Nanobody swaps against a type 1 fimbrial protein

A methionine lies among acidic and polar neighbours on a strand of the target, a bacterial type 1 fimbrial protein, and the binder is a nanobody modelled against that strand and the surface beside it. Every structure and every change in binding here is a computer prediction, with nothing observed in an experiment.

Target sequence: MIKKTLAMILIAGSMFAFAGDGETMDVKGEIVDMSCYVSHGARGEKHAKCAMGCAKKGLPIGVLTESGDLYLIIENHDNADAYAAAKEKAASTVTVQGTVFEKNGMKAIQVAAIIE

Starting nanobody: QVQLQESGGGLVQAGGSLRLSCAASGGTISNYAMGWFRQAPGKEREFVAASDWGGDVTYYADSVRGRFTISRDNAKNTVYLEMNSLKPEDTAVYYCAASTAKDLRGRKEEDYDFWGQGTQVTVSS

The predicted pose of the binder on its target:
Amino acid sequence: MIKKTLAMILIAGSMFAFAGDGETMDVKGEIVDMSCYVSHGARGEKHAKCAMGCAKKGLPIGVLTESGDLYLIIENHDNADAYAAAKEKAASTVTVQGTVFEKNGMKAIQVAAIIE
Amino acid sequence: QVQLQESGGGLVQAGGSLRLSCAASGGTISNYAMGWFRQAPGKEREFVAASDWGGDVTYYADSVRGRFTISRDNAKNTVYLEMNSLKPEDTAVYYCAASTAKDLRGRKEEDYDFWGQGTQVTVSS
Repeated sequence: MIKKTLAMILIAGSMFAFAGDGETMDVKGEIVDMSCYVSHGARGEKHAKCAMGCAKKGLPIGVLTESGDLYLIIENHDNADAYAAAKEKAASTVTVQGTVFEKNGMKAIQVAAIIE
Repeated sequence: QVQLQESGGGLVQAGGSLRLSCAASGGTISNYAMGWFRQAPGKEREFVAASDWGGDVTYYADSVRGRFTISRDNAKNTVYLEMNSLKPEDTAVYYCAASTAKDLRGRKEEDYDFWGQGTQVTVSS
């Protein structure tokens, strides 16, 4: 008889307990305009006006960590105020609290709060 | 190979604060993801908090979020756990842990390669 009962229990628990998948993390970094940063490396105070303008237009924003990791900031329909707060902090260094996802090499954070 | 030593535990009243330290030797903490775990009497060791190599990404168990803060001081080669608004259920032995995996943000004991011996925290009512 196959001993799958014990393995099934362990596999189910382990696979659904992976850290980072659907769990809240705190990501400290600069809020950047994804379009200008990815295509031209535009960031920091020198490009703040552009970043704020692009965010106001609804263009994608991200959080760029000091170590160089980049997370796309995505909106949660049930907490639109958090995304609006992130847009207002374009070019600022903040802590983005949210649920982190990674798919096909793209890292994303569904923002829950902005902590200054 | 890195060696970890926790300190700063003790007895504290509910609502109080403590800061735990984890001093590293034989290795540099900036080369590791660092975590804190705790084990209450009769319970399995559970995840508390973790920080990536750079310190830019942190995450916490739901039971401590908003009350506990993990941080690093690379100059002192030390990781901290600042614990505020302590509750009796926070009573446990607290362990510092380090992982060599570059992208590890794991919450499981098996994700961490090196462990300290633990420091006792007791929160009285």

Residues are numbered sequentially along each chain, without an antibody numbering scheme. At the start, the binder's CDR2 runs alongside the target strand holding Met25, Asp26, Val27 and Lys28, while CDR3 reaches the target's Glu23, Met25, Asp69 and Tyr71. Each design is compared with the parent sequence, meaning the best one so far.

Carrying D56G and R105N, the binder is predicted to attach less firmly. In CDR2, Asp56 makes a backbone hydrogen bond with the target's Lys28, rests against Thr65 and bonds to the backbone of Glu66 and Ser67. In CDR3, Arg105 lies against the target's Met25, forms a salt bridge with Asp69 and hydrogen-bonds to Tyr71. Glycine has no side chain and asparagine has no charge, so either swap could cost contacts, but the variant cannot be placed reliably enough to tell. The parent stays.

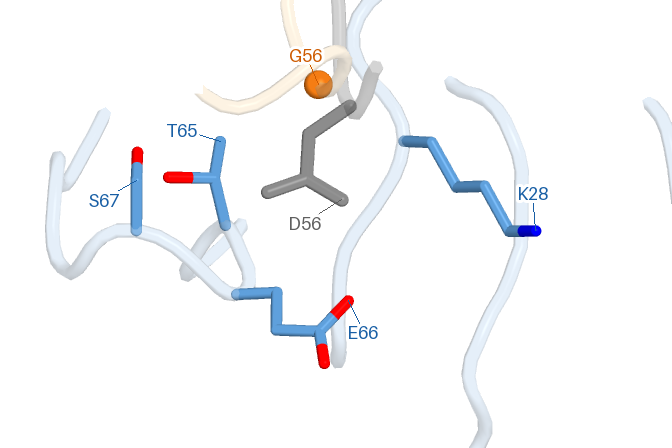
D56G beside the target's Lys28, Thr65, Glu66 and Ser67, with the old side chain gray, the new one orange and target residues blue. Each close-up shows one of several predicted models, with close polar atoms joined by dashes; the discussion ignores those that don't recur across predictions.

Owing to T58N and R107W, the modelled complex weakens. The binder's Thr58, in CDR2, pairs backbone to backbone with the target's Asp26, and Arg107, in CDR3, forms a salt bridge with Glu23. The variant's position is uncertain. Tryptophan cannot replace that charge pair, which is a plausible cause, though the swap at 58 may contribute.

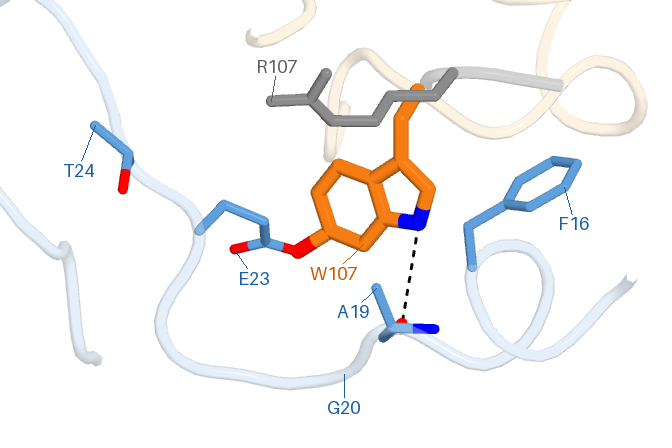
R107W near the target's Ala19, Gly20, Glu23 and Thr24.

Built from the same parent sequence, the T58I and K108S variant is predicted to be the weaker binder. Isoleucine removes the hydroxyl of Thr58, and serine shortens a CDR3 lysine that only grazes the target's Ser14 and Ala17. No dependable arrangement emerges, and the old contacts do not explain the loss.

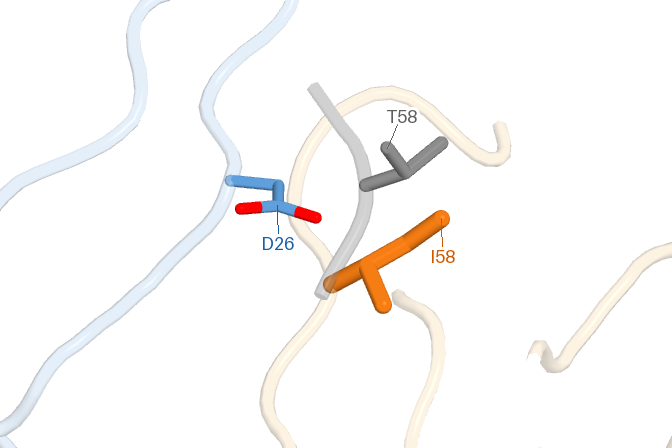
T58I next to the target's Asp26.

For D56L with T58V, the computed outcome is negative for binding. Both swaps put hydrocarbon in place of polar groups in the part of CDR2 that pairs with the target's Asp26 and Lys28. Leucine cannot make aspartate's side-chain hydrogen bonds to the Glu66 and Ser67 loop, but with the binding geometry unresolved, neither swap can be singled out.

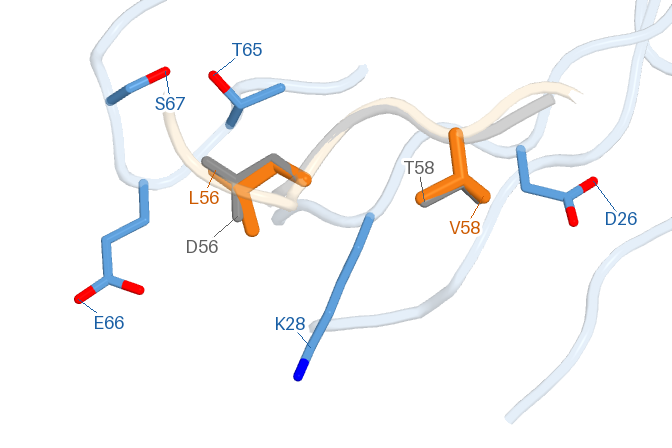
D56L and T58V, laid onto the parent's pose, with the target's Asp26, Lys28, Thr65, Glu66 and Ser67.

Following R107E and K108I, the binder is expected to hold the target less tightly. Together these swaps strip the positive charge from this stretch of CDR3 and put an acid where Arg107 paired with the target's Glu23. Repulsion is a reasonable inference, although the model settles on no clear placement.

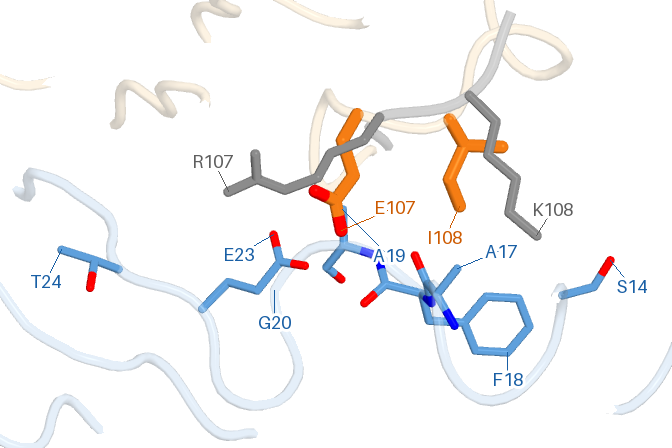
R107E and K108I, laid onto the parent's pose, near the target's Ser14, Ala17, Ala19 and Glu23.

With G106N and R107W, the binder is predicted to attach less firmly. Gly106, in CDR3, just brushes the target's Ala19, and asparagine there may restrict the loop. The new contacts are unknown, but this design shares the loss of Arg107 with the earlier tryptophan variant. The starting sequence remains the parent.

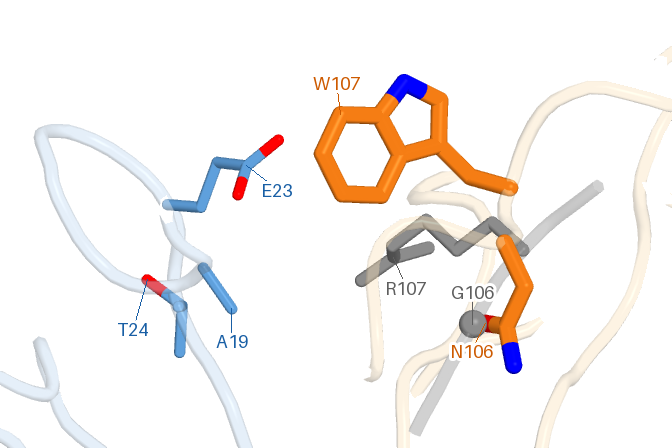
G106N and R107W by the target's Ala19, Glu23 and Thr24.

Owing to Y59M, the modelled complex strengthens greatly. Tyr59, in CDR2, lies against the target's Met25, whereas methionine reaches both Met25 and Glu23. The binder's Leu104 also comes to rest on Met25. Its framework Arg65 gives up contact with the target's Thr24, and its Arg105 no longer sits near the like charge of the target's Lys107. A slim, flexible side chain probably lets CDR2 and CDR3 close around Met25 better than the rigid ring does. This design becomes the parent sequence.

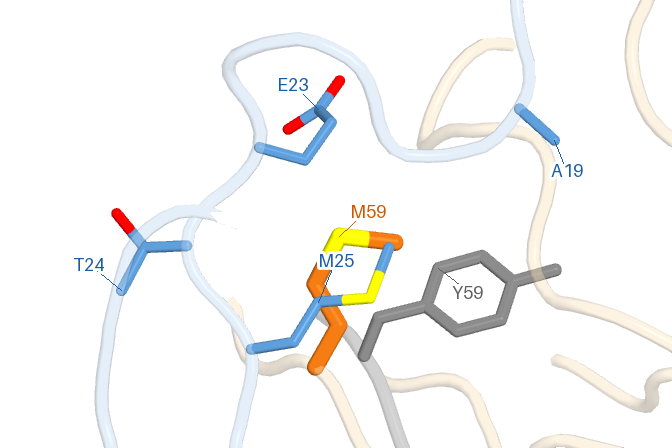
Y59M with the target's Ala19, Glu23, Thr24 and Met25.

The L104Y and R107T variant, built from this new parent, is predicted to be a far weaker binder. It replaces the leucine on the target's Met25 with a large polar ring, and the arginine paired with Glu23 with a short neutral group. Either could account for the loss, and the variant finds no trustworthy position. Both swaps are dropped.

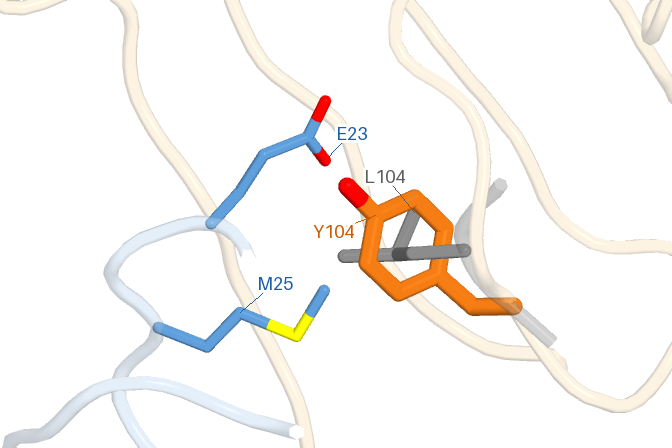
L104Y facing the target's Glu23 and Met25.

For T58L with R105K, the computed outcome is positive for binding. Leu58 keeps the backbone hydrogen bond to the target's Asp26. In the parent, Arg105 now lies against the target's Ala19, and the lysine replacing it makes only glancing contact with Glu23. These contacts do not explain the gain, and neither swap can take the credit alone. Both pass into the parent sequence.

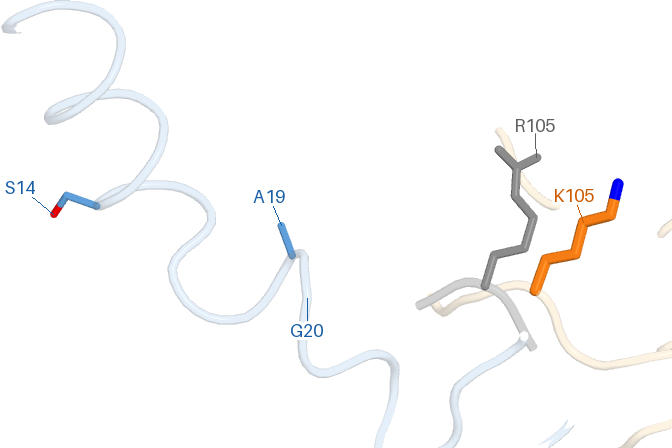
R105K near the target's Ser14, Ala19 and Gly20.

Following G54L, the binder is expected to hold the target less tightly. Gly54, in CDR2, only skims the target's Ser67, and leucine makes fuller contact with it. However, the binder loses hydrogen bonds from Trp53 to the target's Asp69 and from Asp56 to Ser67, along with the contact of Val57 with Tyr71. The added bulk seems to displace its neighbours, and glycine stays.

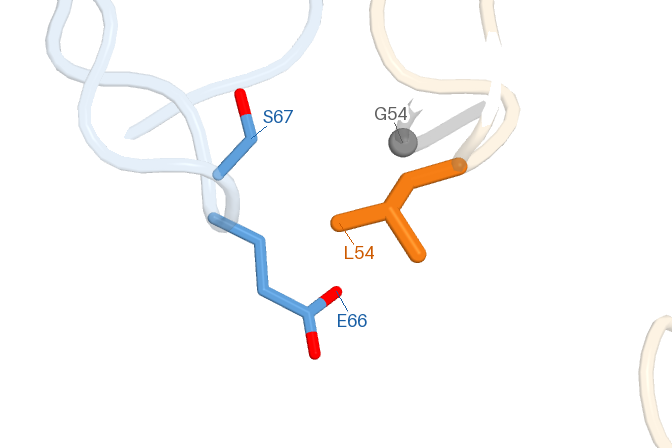
G54L beside the target's Glu66 and Ser67.

Carrying G54Q, the binder is predicted to attach less firmly. Glutamine also leans on the target's Ser67, and the bond from the binder's Trp53 to Asp69 again disappears. Since a polar and a nonpolar side chain both fare worse, the position probably needs glycine's small size or backbone freedom.

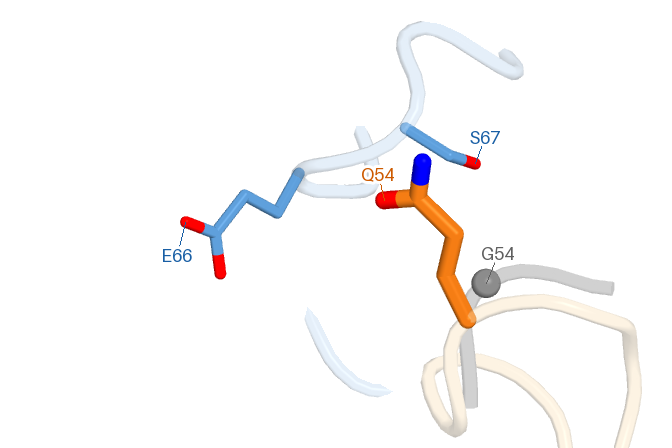
G54Q beside the target's Glu66 and Ser67.

Owing to D56Q and M59Y, the modelled complex weakens sharply. Glutamine lengthens and neutralizes the side chain that bonds to the target's Glu66 and Ser67 loop, while tyrosine displaces the methionine lying on Glu23 and Met25. The new arrangement is uncertain. Undoing Y59M could be explanation enough, so this says little about glutamine, and the parent is unchanged.

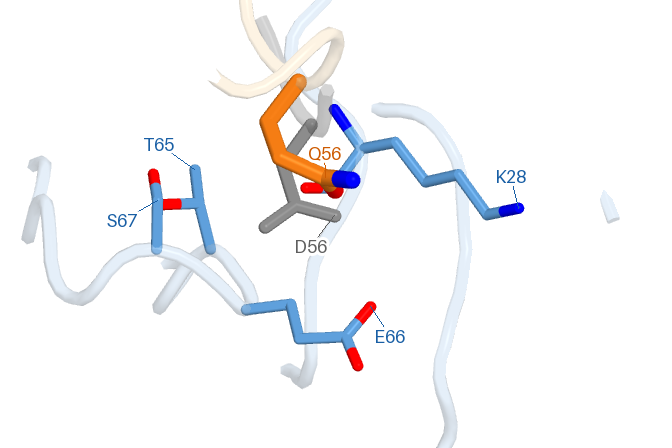
D56Q among the target's Lys28, Thr65, Glu66 and Ser67.

Built from the parent sequence, the R107E variant is predicted to be a much weaker binder. The salt bridge to the target's Glu23 is gone, and the new glutamate hardly reaches that residue. This swap stands alone, so it isolates the position. A need for positive charge opposite Glu23 would also fit the earlier designs with tryptophan, threonine or glutamate here. Arginine stays.

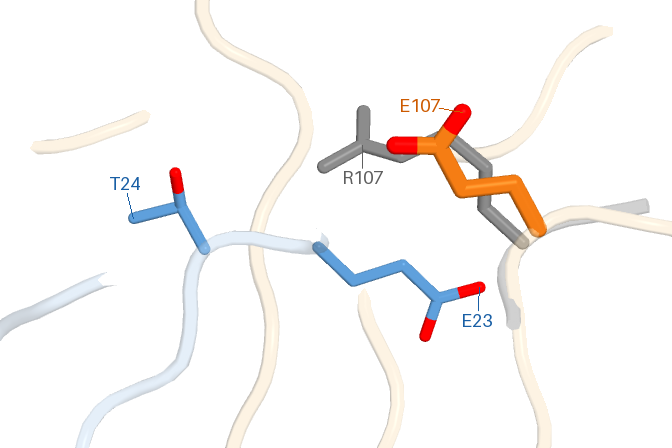
R107E opposite the target's Glu23 and Thr24.

For D56Y with L104I, the computed outcome is positive for binding. Tyr56 keeps the backbone bond to the target's Lys28, spreads across Thr65, Glu66 and Ser67, and hydrogen-bonds to Glu66. Aspartate's bonds to Ser67 are lost, but so is its negative charge beside Glu66. Ile104 rests on the target's Met25 as leucine did. The visible changes centre on the tyrosine, though the two contributions are not separated. Both swaps join the parent sequence.

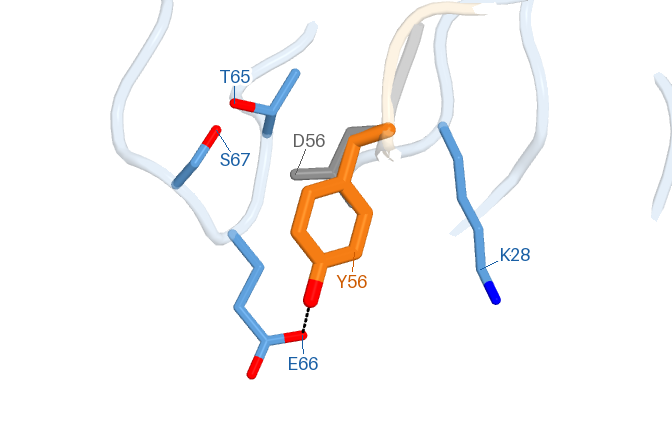
D56Y against the target's Lys28, Thr65, Glu66 and Ser67.

Following I104H, the binder is expected to hold the target far less tightly. Isoleucine sits against the target's Met25, but histidine keeps no lasting contact with the target. The binder's Trp53 also loses its bond to Asp69, and its Asp103 moves away from the target's Asp69 and Glu102. Easing those like-charge approaches evidently does not compensate. A polar ring appears to suit Met25 poorly, in line with the earlier L104Y design, and isoleucine stays.

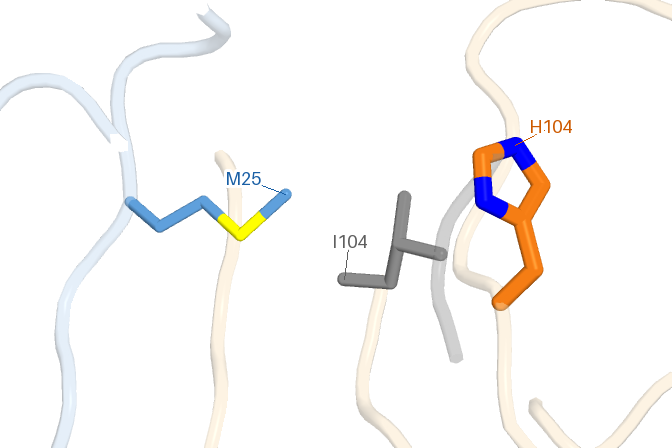
I104H next to the target's Met25.

Carrying L58Y and D103Q, the binder is predicted to attach with about equal firmness. Tyr58 keeps the backbone bond to the target's Asp26 and adds side-chain contact there. Asp103, in CDR3, forms a salt bridge with the target's Lys107 but lies near the acidic Asp69 and Glu102. Glutamine trades both the attraction and the repulsion for hydrogen bonds to Asp69 and Tyr71. Gains and losses may cancel, and the parent is retained.

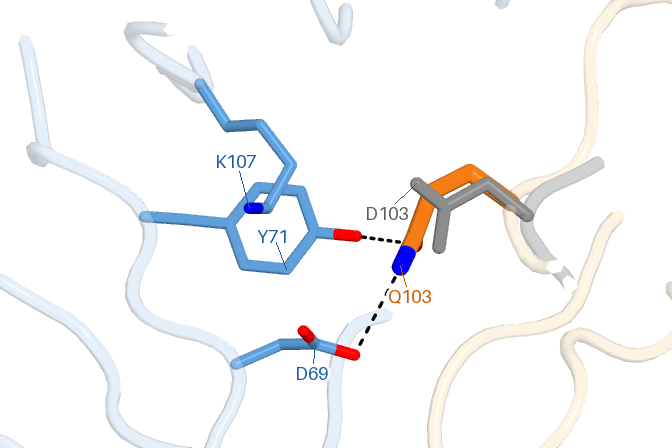
D103Q with the target's Asp69, Tyr71 and Lys107.

The best design overall carries D56Y, T58L, Y59M, L104I and R105K. It is predicted to bind far better than the starting nanobody, and its interface is modelled with confidence.

Final nanobody: QVQLQESGGGLVQAGGSLRLSCAASGGTISNYAMGWFRQAPGKEREFVAASDWGGYVLMYADSVRGRFTISRDNAKNTVYLEMNSLKPEDTAVYYCAASTAKDIKGRKEEDYDFWGQGTQVTVSS

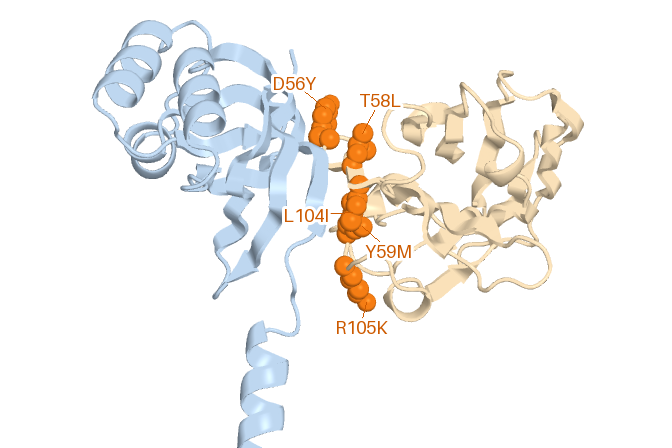
The whole final complex, with the target pale blue, the binder pale orange and the side chains that differ from the start as orange spheres.

The predictions favor a binder that surrounds the target's Met25 with nonpolar, nonaromatic side chains: methionine at 59, isoleucine or leucine at 104, and the unchanged Val57, which also meets the target's Val27 and Tyr71. They favor arginine at 107 opposite the target's Glu23, and a CDR2 whose backbone pairs with Asp26 and Lys28 through positions 58 and 56. Tyrosine at 56 covers the target's Thr65, Glu66 and Ser67, and leucine at 58 preserves the pairing, although both are supported only alongside other swaps. The binder's Arg65, never varied, adds a salt bridge to Asp26.

The predictions argue against an acid at 107, tyrosine at 59, histidine at 104 and bulky side chains at 54, where glycine appears to let the binder's Trp53 reach the target's Asp69. On this surface, an added contact is of little use if it unsettles the hydrogen bonds around it.